Engineer: The target is single-stranded DNA-binding protein from Neisseriaceae: MIDGVLSGKLLLPPKTMYTVRGTEYVIAKMTVYGYANSNLQVENLDGDIIAFDRAVCAELKNKKQGDVFSILGTITPILKKKPSTGQELPLTLYITARKLYDGYVTDQARGKGKIFQVLGC

The starting nanobody, numbered sequentially along its chain, is: DVQLVESGGGLVQAGGSLRVSCAASGRTSIILYMGWFRQAPGKEREFVAAINVNDGSTYYADSVKGRFTISRDSAKNTVYLQMNSLKPEDTAVYYCAASPPPFPEEVYDEDNVAYWGQGTQVTVSS

Folding the sequences together gives this model.
């Protein structure tokens, strides 16, 4: 179990779902950015997001496809295999979102001379 | 990690019924979808049915719609596939599948399945 902050780009409009008791939750898919600087380039990963918190759901529903934002949450890496060959597929991150931030958190402090902040323009 | 254990496979006459079950154990809280794929000899693994464990929504392949029913016992983390009006072409190994949240349209794609069971043989004889 990993708790942390990820930054990335929303791939599709978020989808609102309801439990059998009528409780709202929101799911979304994002490209999670790998860390990059002049000496290091970490690959992007697919991220599958779920949110249950009412405020987080409201914020996530307001995101549009292509929006860049950050998520504080619990991160579960999932390694999948093709059934026919046993070949490992690319790692996917499953993220239970607890808080959202506008903007990009990797290297932004160094590149923009700012402390960790919302980057809404 | 998540483990899936199927049971209830076997031999049944055409037109008959069979119920297979899949029990999930381990870190099941991350599972949003549970369901079934099947694979006949010489064919690719194909989607059969799935259920969303949070809202109870069900999804079926066209070839089984109206004949098969997927259901869930939330207290036991167990999914059932009731197979009625069985045909020889339903003969296959049936694999339990579990996934965290893809969008519903992705539930049909085996490459989005995070956890597989070992499979249970279903044979429909004439």
């Amino acid at each position: 179990m990993i708790d942390g902050v990820l930054s990335g780009k929303l791939l599709l409009p978020p989808k609102t779902m309801y439990t059998v008791r009528g409780t709202e939750y929101v799911i979304a898919k994002m490209t999670v950015y790998g860390y990059a600087n002049s000496n290091l380039q970490v690959e992007n990963l697919d991220g599958d997001i779920i949110a249950f918190d009412r405020a987080v759901c409201a914020e996530l529903k307001n995101k549009k496809q292509g929006d860049v934002f950050s998520i504080l949450g619990t991160i579960t890496p999932i390694l999948k295999k093709k059934p026919s060959t046993g070949q490992e597929l690319p790692l996917t991150l499953y993220i239970t979102a607890r808080k959202l931030y506008d903007g990009y958190v990797t290297d932004q402090a160094r590149g923009k001379g700012k402390i960790f902040q919302v980057l809404g323009c | 990690d998540v483990q899936l254990v199927e049971s209830g496979g076997g031999l049944v006459q055409a037109g008959g019924s069979l119920r297979v079950s899949c029990a999930a154990s381990g870190r099941t809280s991350i599972i949003l979808y549970m369901g079934w794929f099947r694979q006949a000899p010489g064919k690719e693994r194909e989607f059969v049915a799935a259920i969303n464990v949070n809202d109870g929504s069900t999804y079926y392949a066209d070839s089984v719609k109206g004949r098969f029913t997927i259901s869930r016992d939330s207290a036991k983390n167990t999914v059932y596939l009731q197979m009625n009006s069985l045909k020889p072409e339903d003969t296959a190994v049936y694999y339990c599948a579990a996934s965290p949240p893809p969008f519903p349209e992705e539930v049909y794609d085996e490459d989005n399945v995070a956890y597989w069971g070992q499979g249970t043989q279903v044979t429909v004889s004439s």

Analyst: The structures and binding effects here are plausible, but all are computed rather than measured.

Engineer: The first step is P104Q in the binder's CDR3, where the proline rests against target K15. What happens?

Analyst: Predicted affinity falls sharply, and no reliable binding pose emerges. Proline restricts the backbone, so it may hold the loop in a shape that glutamine cannot maintain. The starting sequence remains the working design.

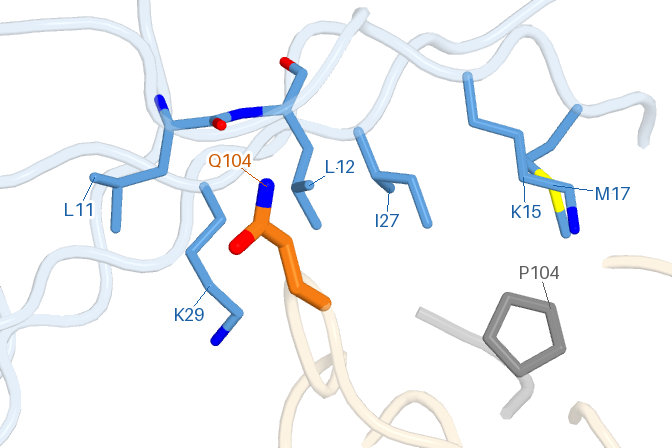
P104Q overlaid on the earlier pose near target K15, M17 and I27, with the old side chain gray, the new one orange and target residues blue. Only one of the repeated predictions is pictured each time, with dashes for its possible hydrogen bonds; the description keeps to bonds found in a majority of the models.

Engineer: What about F103I+N112T in CDR3? F103 lies against target L12, K15, I27, A28 and K29, while N112 grazes target K80.

Analyst: The pair ranks far worse and is dropped. The binder cannot be placed with confidence. Losing a broad ring with so many neighbours is a plausible cause, though this step alone cannot separate the mutations.

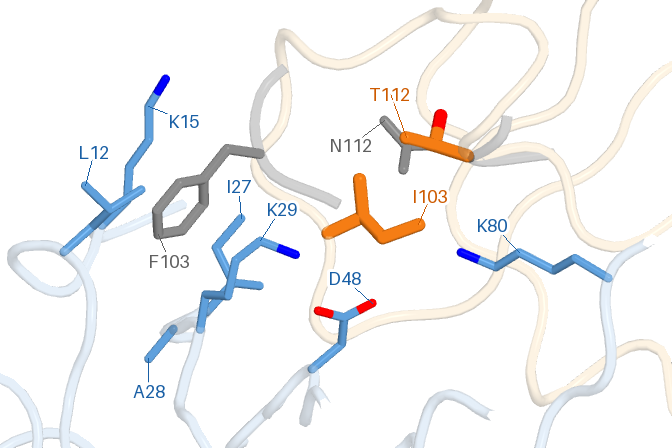
F103I+N112T overlaid on the earlier pose, with target L12, I27, K29 and K80.

Engineer: I30V+F103H changes that same ring and shortens CDR1 residue I30, which touches target Y94. How does it compare?

Analyst: It ranks about the same, so neither mutation is kept. V30 touches target T76 and Y94. H103 retains target L12 and hydrogen-bonds to the backbone of P13, while binder P102 picks up target I27 and D48. These gains may offset the lost phenylalanine contacts.

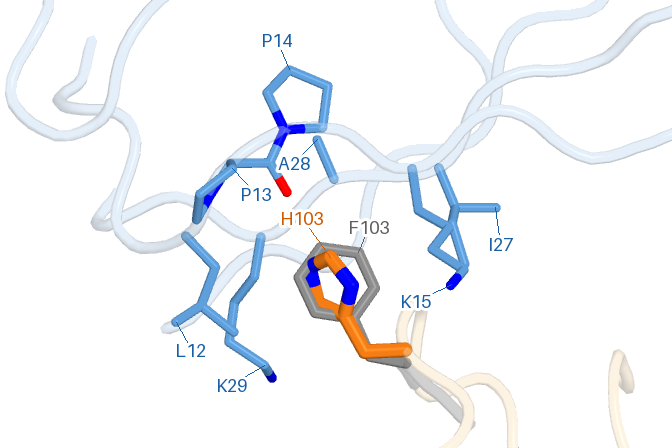
F103H beside target L12, P13, I27 and K29.

Engineer: And D55V+E106D? In CDR2, D55 leans on target T19, and in CDR3, E106 forms a salt bridge with target K29.

Analyst: That underperforms in silico and is set aside. D106 keeps the bridge, but V55 only skims the target around T19. Binder P101 also loses target Y94, and binder P104 loses target K15. Either a poorer fit at 55 or a shorter acid tugging on CDR3 could be responsible.

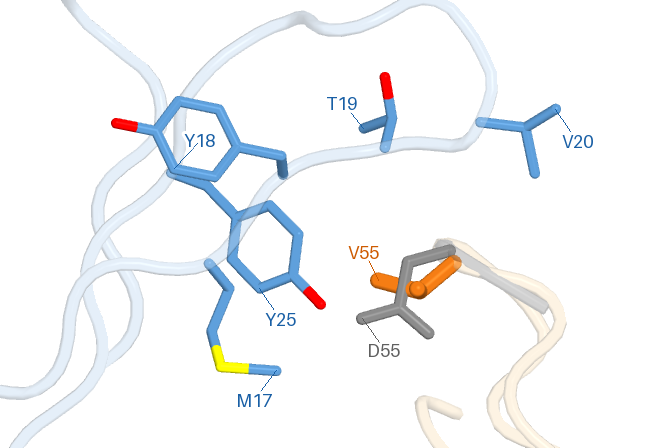
D55V near target M17, T19, V20 and Y25.

Engineer: D55Q+F103L alters both the contact with target T19 and the ring beside target I27 and K29. What is the result?

Analyst: A large fall in predicted affinity leaves the working design unchanged. There is no dependable pose to interpret. Leucine may cover the ring's patch poorly, but the glutamine could contribute too.

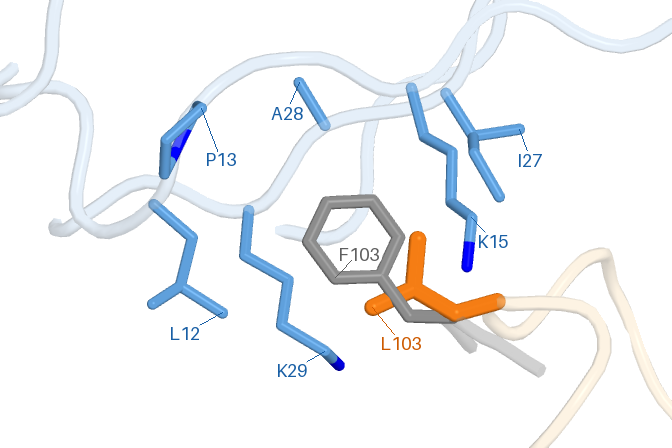
F103L with target L12, K15, I27 and K29.

Engineer: How does A114I fare? This CDR3 alanine sits just within reach of target I78, L79 and K80.

Analyst: It underperforms badly in silico and is discarded. No convincing complex is predicted, so the cause is uncertain. A bulky, branched side chain may crowd the target or disturb the base of the loop.

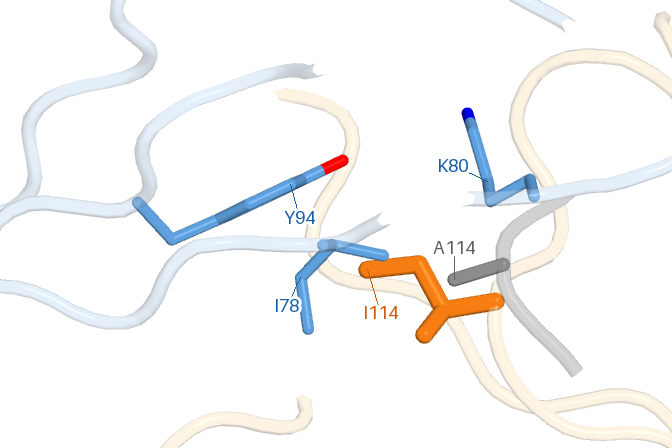
A114I near target I78, K80 and Y94.

Engineer: What does N112T do alone, given the asparagine's faint contact with target K80?

Analyst: Predicted affinity is essentially unchanged, and N112 stays. Threonine is just as peripheral, and gains elsewhere, including a salt bridge from binder E105 to target K15, bring no clear benefit. This points to F103I as the likelier problem in the earlier pair.

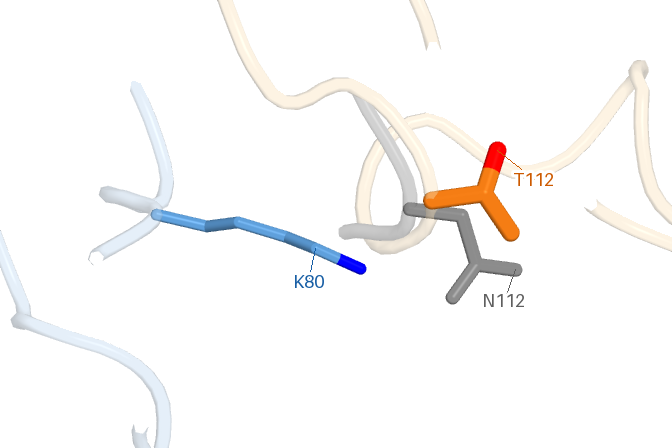
N112T beside target K80.

Engineer: Next is Y33S+Y115G. Y33 in CDR1 brushes target M17, and Y115 in CDR3 brushes target I78.

Analyst: The variant ranks far worse, has no trustworthy pose and is not kept. Such light contacts do not explain the loss. The tyrosines may support the binder's own loops, and glycine may add unwanted flexibility.

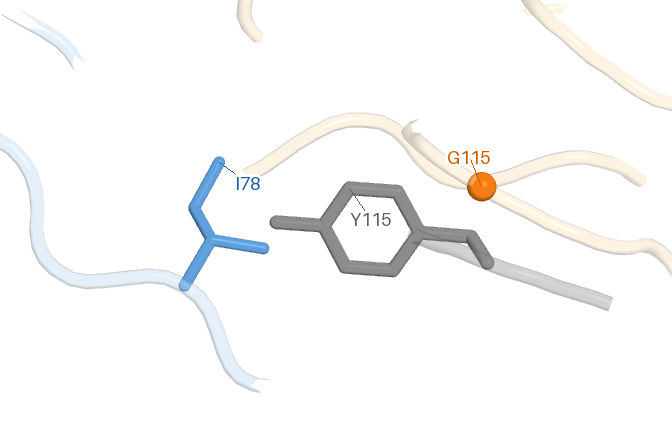
Y115G beside target I78.

Engineer: What about N54M+D111N? N54 in CDR2 touches target Y25 and shares a backbone-to-backbone hydrogen bond with target V20. D111 in CDR3 touches target L89 and forms a salt bridge with target K82.

Analyst: Predicted affinity rises, and this becomes the working design. M54 preserves both interactions and also reaches target F52. N111 keeps L89 but loses the bridge, while binder E105 gains one with target K15. A nonpolar chain against two aromatic rings could explain the gain, although neither mutation is isolated here.

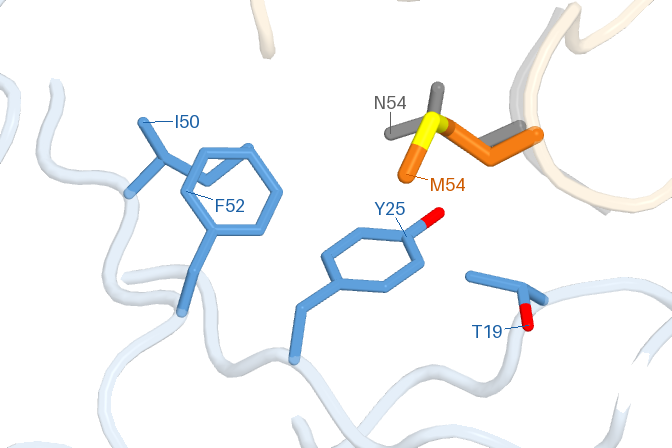
N54M among target T19, Y25, I50 and F52.

Engineer: From there, how does N111F+N112Q do? N111 rests on target L89, and N112 scarcely meets target K80.

Analyst: It ranks worse, so both asparagines stay. F111 contacts target K82 and L89, while Q112 only grazes target K29 and K80. Added contact is evidently not enough. A large hydrophobe may suit this spot beside a lysine poorly, but Q112 may share the blame.

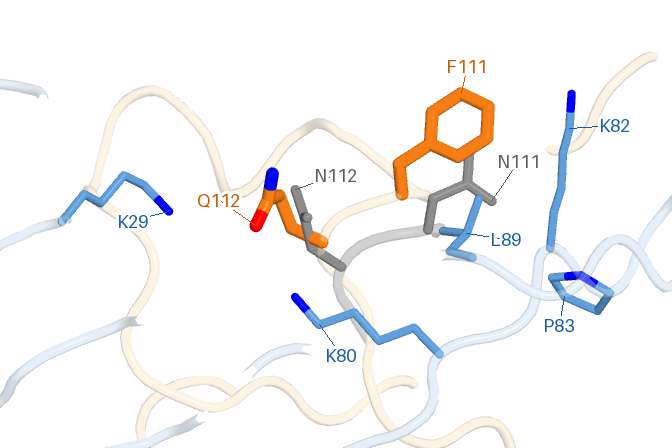
N111F+N112Q with target K29, K80, K82 and L89.

Engineer: F103K replaces the ring lying across target L12, K15, I27, A28 and K29. What follows?

Analyst: Predicted affinity falls, and F103 is retained. K103 holds only L12 and K29, and the bridge from binder E105 to target K15 disappears. Lysine probably covers less of the patch while bringing positive charge close to two target lysines.

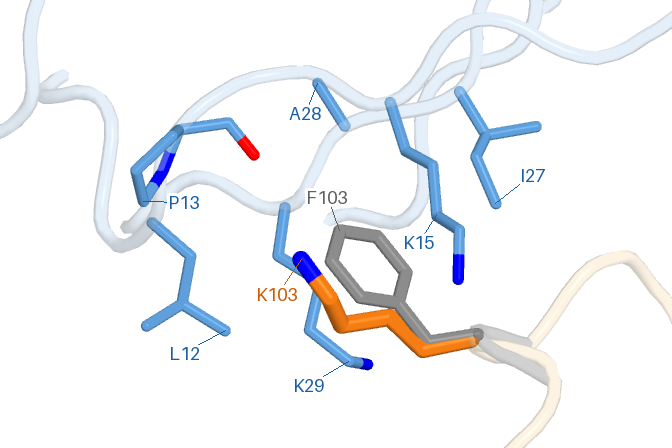
F103K near target L12, K15, I27 and K29.

Engineer: And M54D? The methionine lies against target Y25 and F52, with its backbone bonded to target V20.

Analyst: Aspartate underperforms in silico and is rejected. The backbone bond and the Y25 contact survive, but F52 is lost. A short, charged side chain seems a poor match for this aromatic surface.

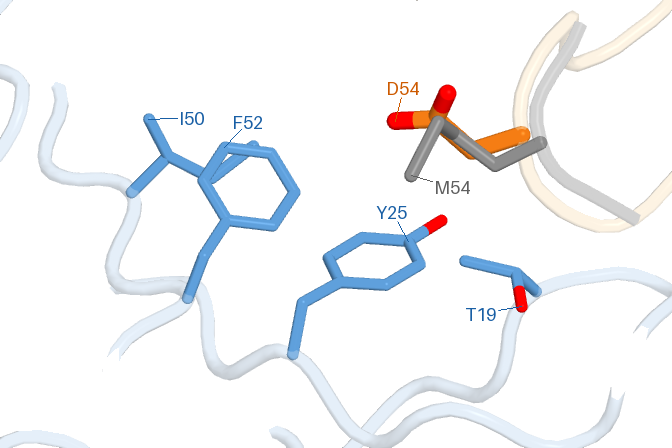
M54D with target Y25, I50 and F52.

Engineer: How about M54L, at that same contact with target V20, Y25 and F52?

Analyst: Leucine outperforms methionine in silico and joins the working design. It has the same partners, so the contacts alone do not explain the gain. Being less flexible, leucine may give up less freedom when it settles against the rings.

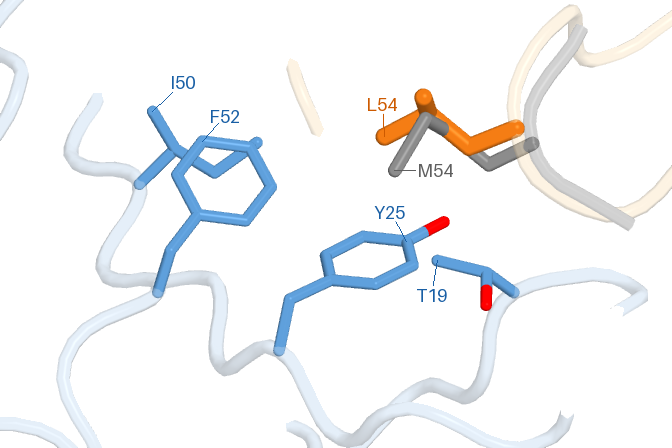
M54L with target Y25, I50 and F52.

Engineer: S99I+N111D changes two CDR3 positions. S99 has no consistent target contact, and N111 in the working design touches target K82 and L89. How does it rank?

Analyst: It ranks better, and both mutations carry forward. The restored D111 keeps those contacts, regains the K82 salt bridge and adds a backbone hydrogen bond to target K80. I99 still has no lasting partner on the target, yet binder A114 and Y115 now meet target I78, while binder I30 leaves target Y94. Charge pairing, a reshaped loop or both could account for the improvement.

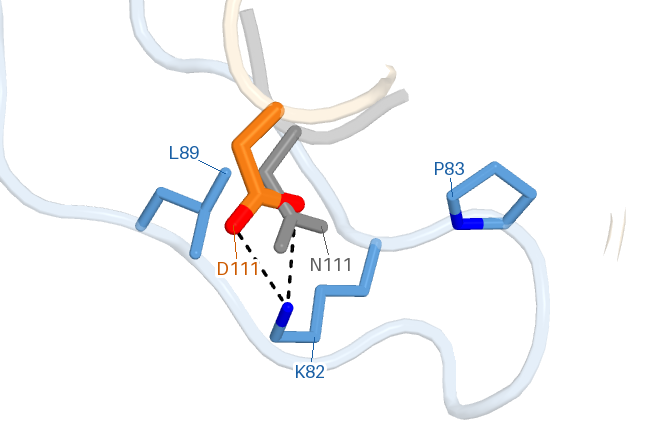
N111D beside target K82, P83 and L89.

Engineer: What does F103L do on its own? The ring still spans target L12, K15, I27, A28 and K29.

Analyst: The variant ranks worse, so phenylalanine stays. L103 reaches only I27 and K29, and binder D111 loses its backbone bond to target K80. Hydrophobicity alone appears insufficient at 103, where the ring's flat shape may matter.

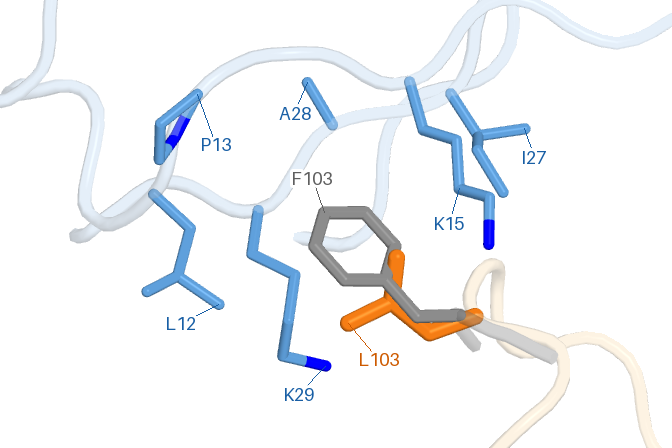
F103L among target L12, K15, I27, A28 and K29.

Engineer: In CDR1, L32 sits against target Y25. What happens with L32Y?

Analyst: Predicted affinity rises, and Y32 enters the working design. It lies against target I50 instead. Binder I30 and P100 gain target I78, and binder P102 gains target I27. In exchange, binder R27 loses its hydrogen bond to target T76, P101 loses target I50, and F103 loses target L12. The larger ring may seat the loops more favorably overall.

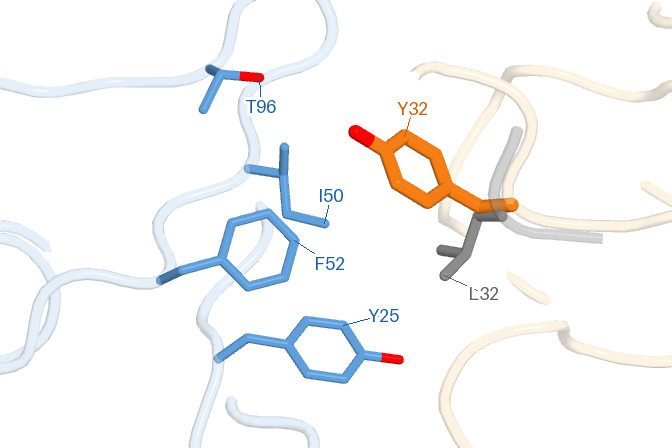
L32Y near target Y25, I50, F52 and T96.

Engineer: And I30T, where the isoleucine now touches target T76 and I78?

Analyst: The ranking hardly moves, and I30 is kept. T30 holds T76 but lets go of I78. That contact seems dispensable, and with the earlier valine this suggests some tolerance for small branched side chains.

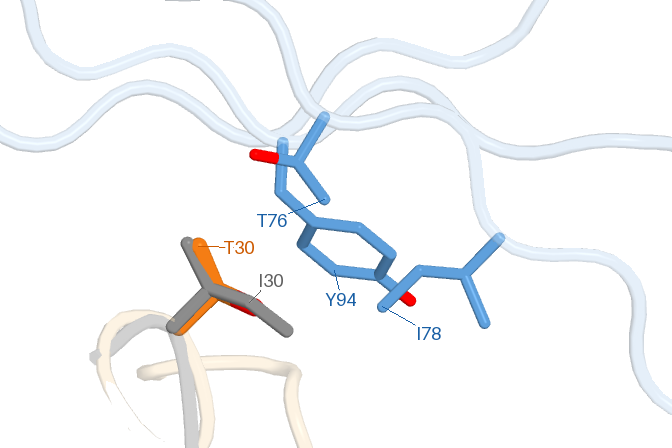
I30T beside target T76, I78 and Y94.

Engineer: What about F103Q? In the working design, the ring contacts target I27, A28, K29 and D48.

Analyst: Predicted affinity stays about level, so the mutation is not adopted. Q103 lies against I27 and K29 and hydrogen-bonds to target K15. Like histidine, glutamine has a flat polar end, and its hydrogen bond may make up for reduced packing.

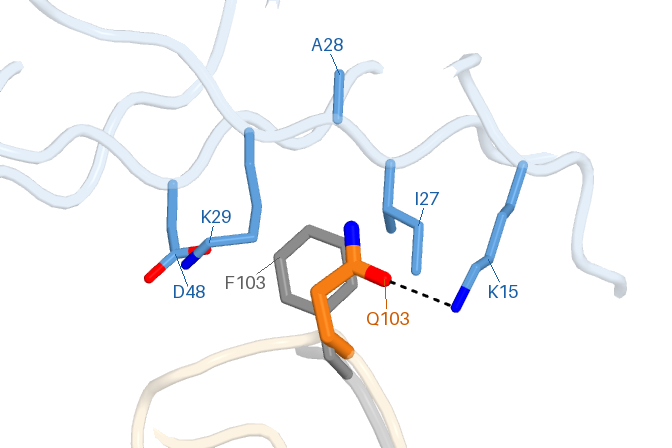
F103Q with target K15, I27, K29 and D48.

Engineer: Which design comes out best overall?

Analyst: The one carrying L32Y+N54L+S99I, with D111 back as it began. It ranks far better than the start, and its interface is predicted with confidence. Its sequence is: DVQLVESGGGLVQAGGSLRVSCAASGRTSIIYYMGWFRQAPGKEREFVAAINVLDGSTYYADSVKGRFTISRDSAKNTVYLQMNSLKPEDTAVYYCAAIPPPFPEEVYDEDNVAYWGQGTQVTVSS

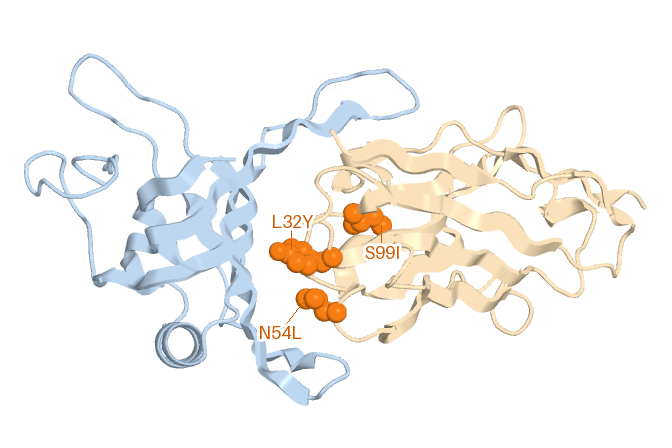
The final complex, with the target pale blue, the binder pale orange and the side chains of L32Y+N54L+S99I as orange spheres.

Engineer: So what does this target want from a binder?

Analyst: The predictions favor nonpolar and aromatic side chains on the target patch formed by Y25, I50 and F52. The clearest evidence is for leucine at binder 54, whose backbone also bonds to target V20, and for tyrosine at binder 32.

In CDR3, binder P100, P101 and P102 cover target I78, Y94, I27 and D48. Binder 103, beside target I27 and K29, suits phenylalanine or a flat group that can hydrogen-bond: glutamine holds level, as does histidine alongside I30V. The binder's acids E106 and D111 pair with target K29 and K82, though the benefit of D111 cannot be separated from that of I99. Binder R45, E110 and W116 gather around target P83, but their preferences are untested. Binder 30 and 112 each tolerate threonine.

The predictions argue against aspartate at binder 54, against lysine, leucine and probably isoleucine at 103, and against P104Q and A114I. D55V+E106D, N111F+N112Q and Y33S+Y115G are disfavored as pairs. Residues with little target contact may still shape the loops, so the predictions favor preserving binder P104, the small A114 and the tyrosines at 33 and 115.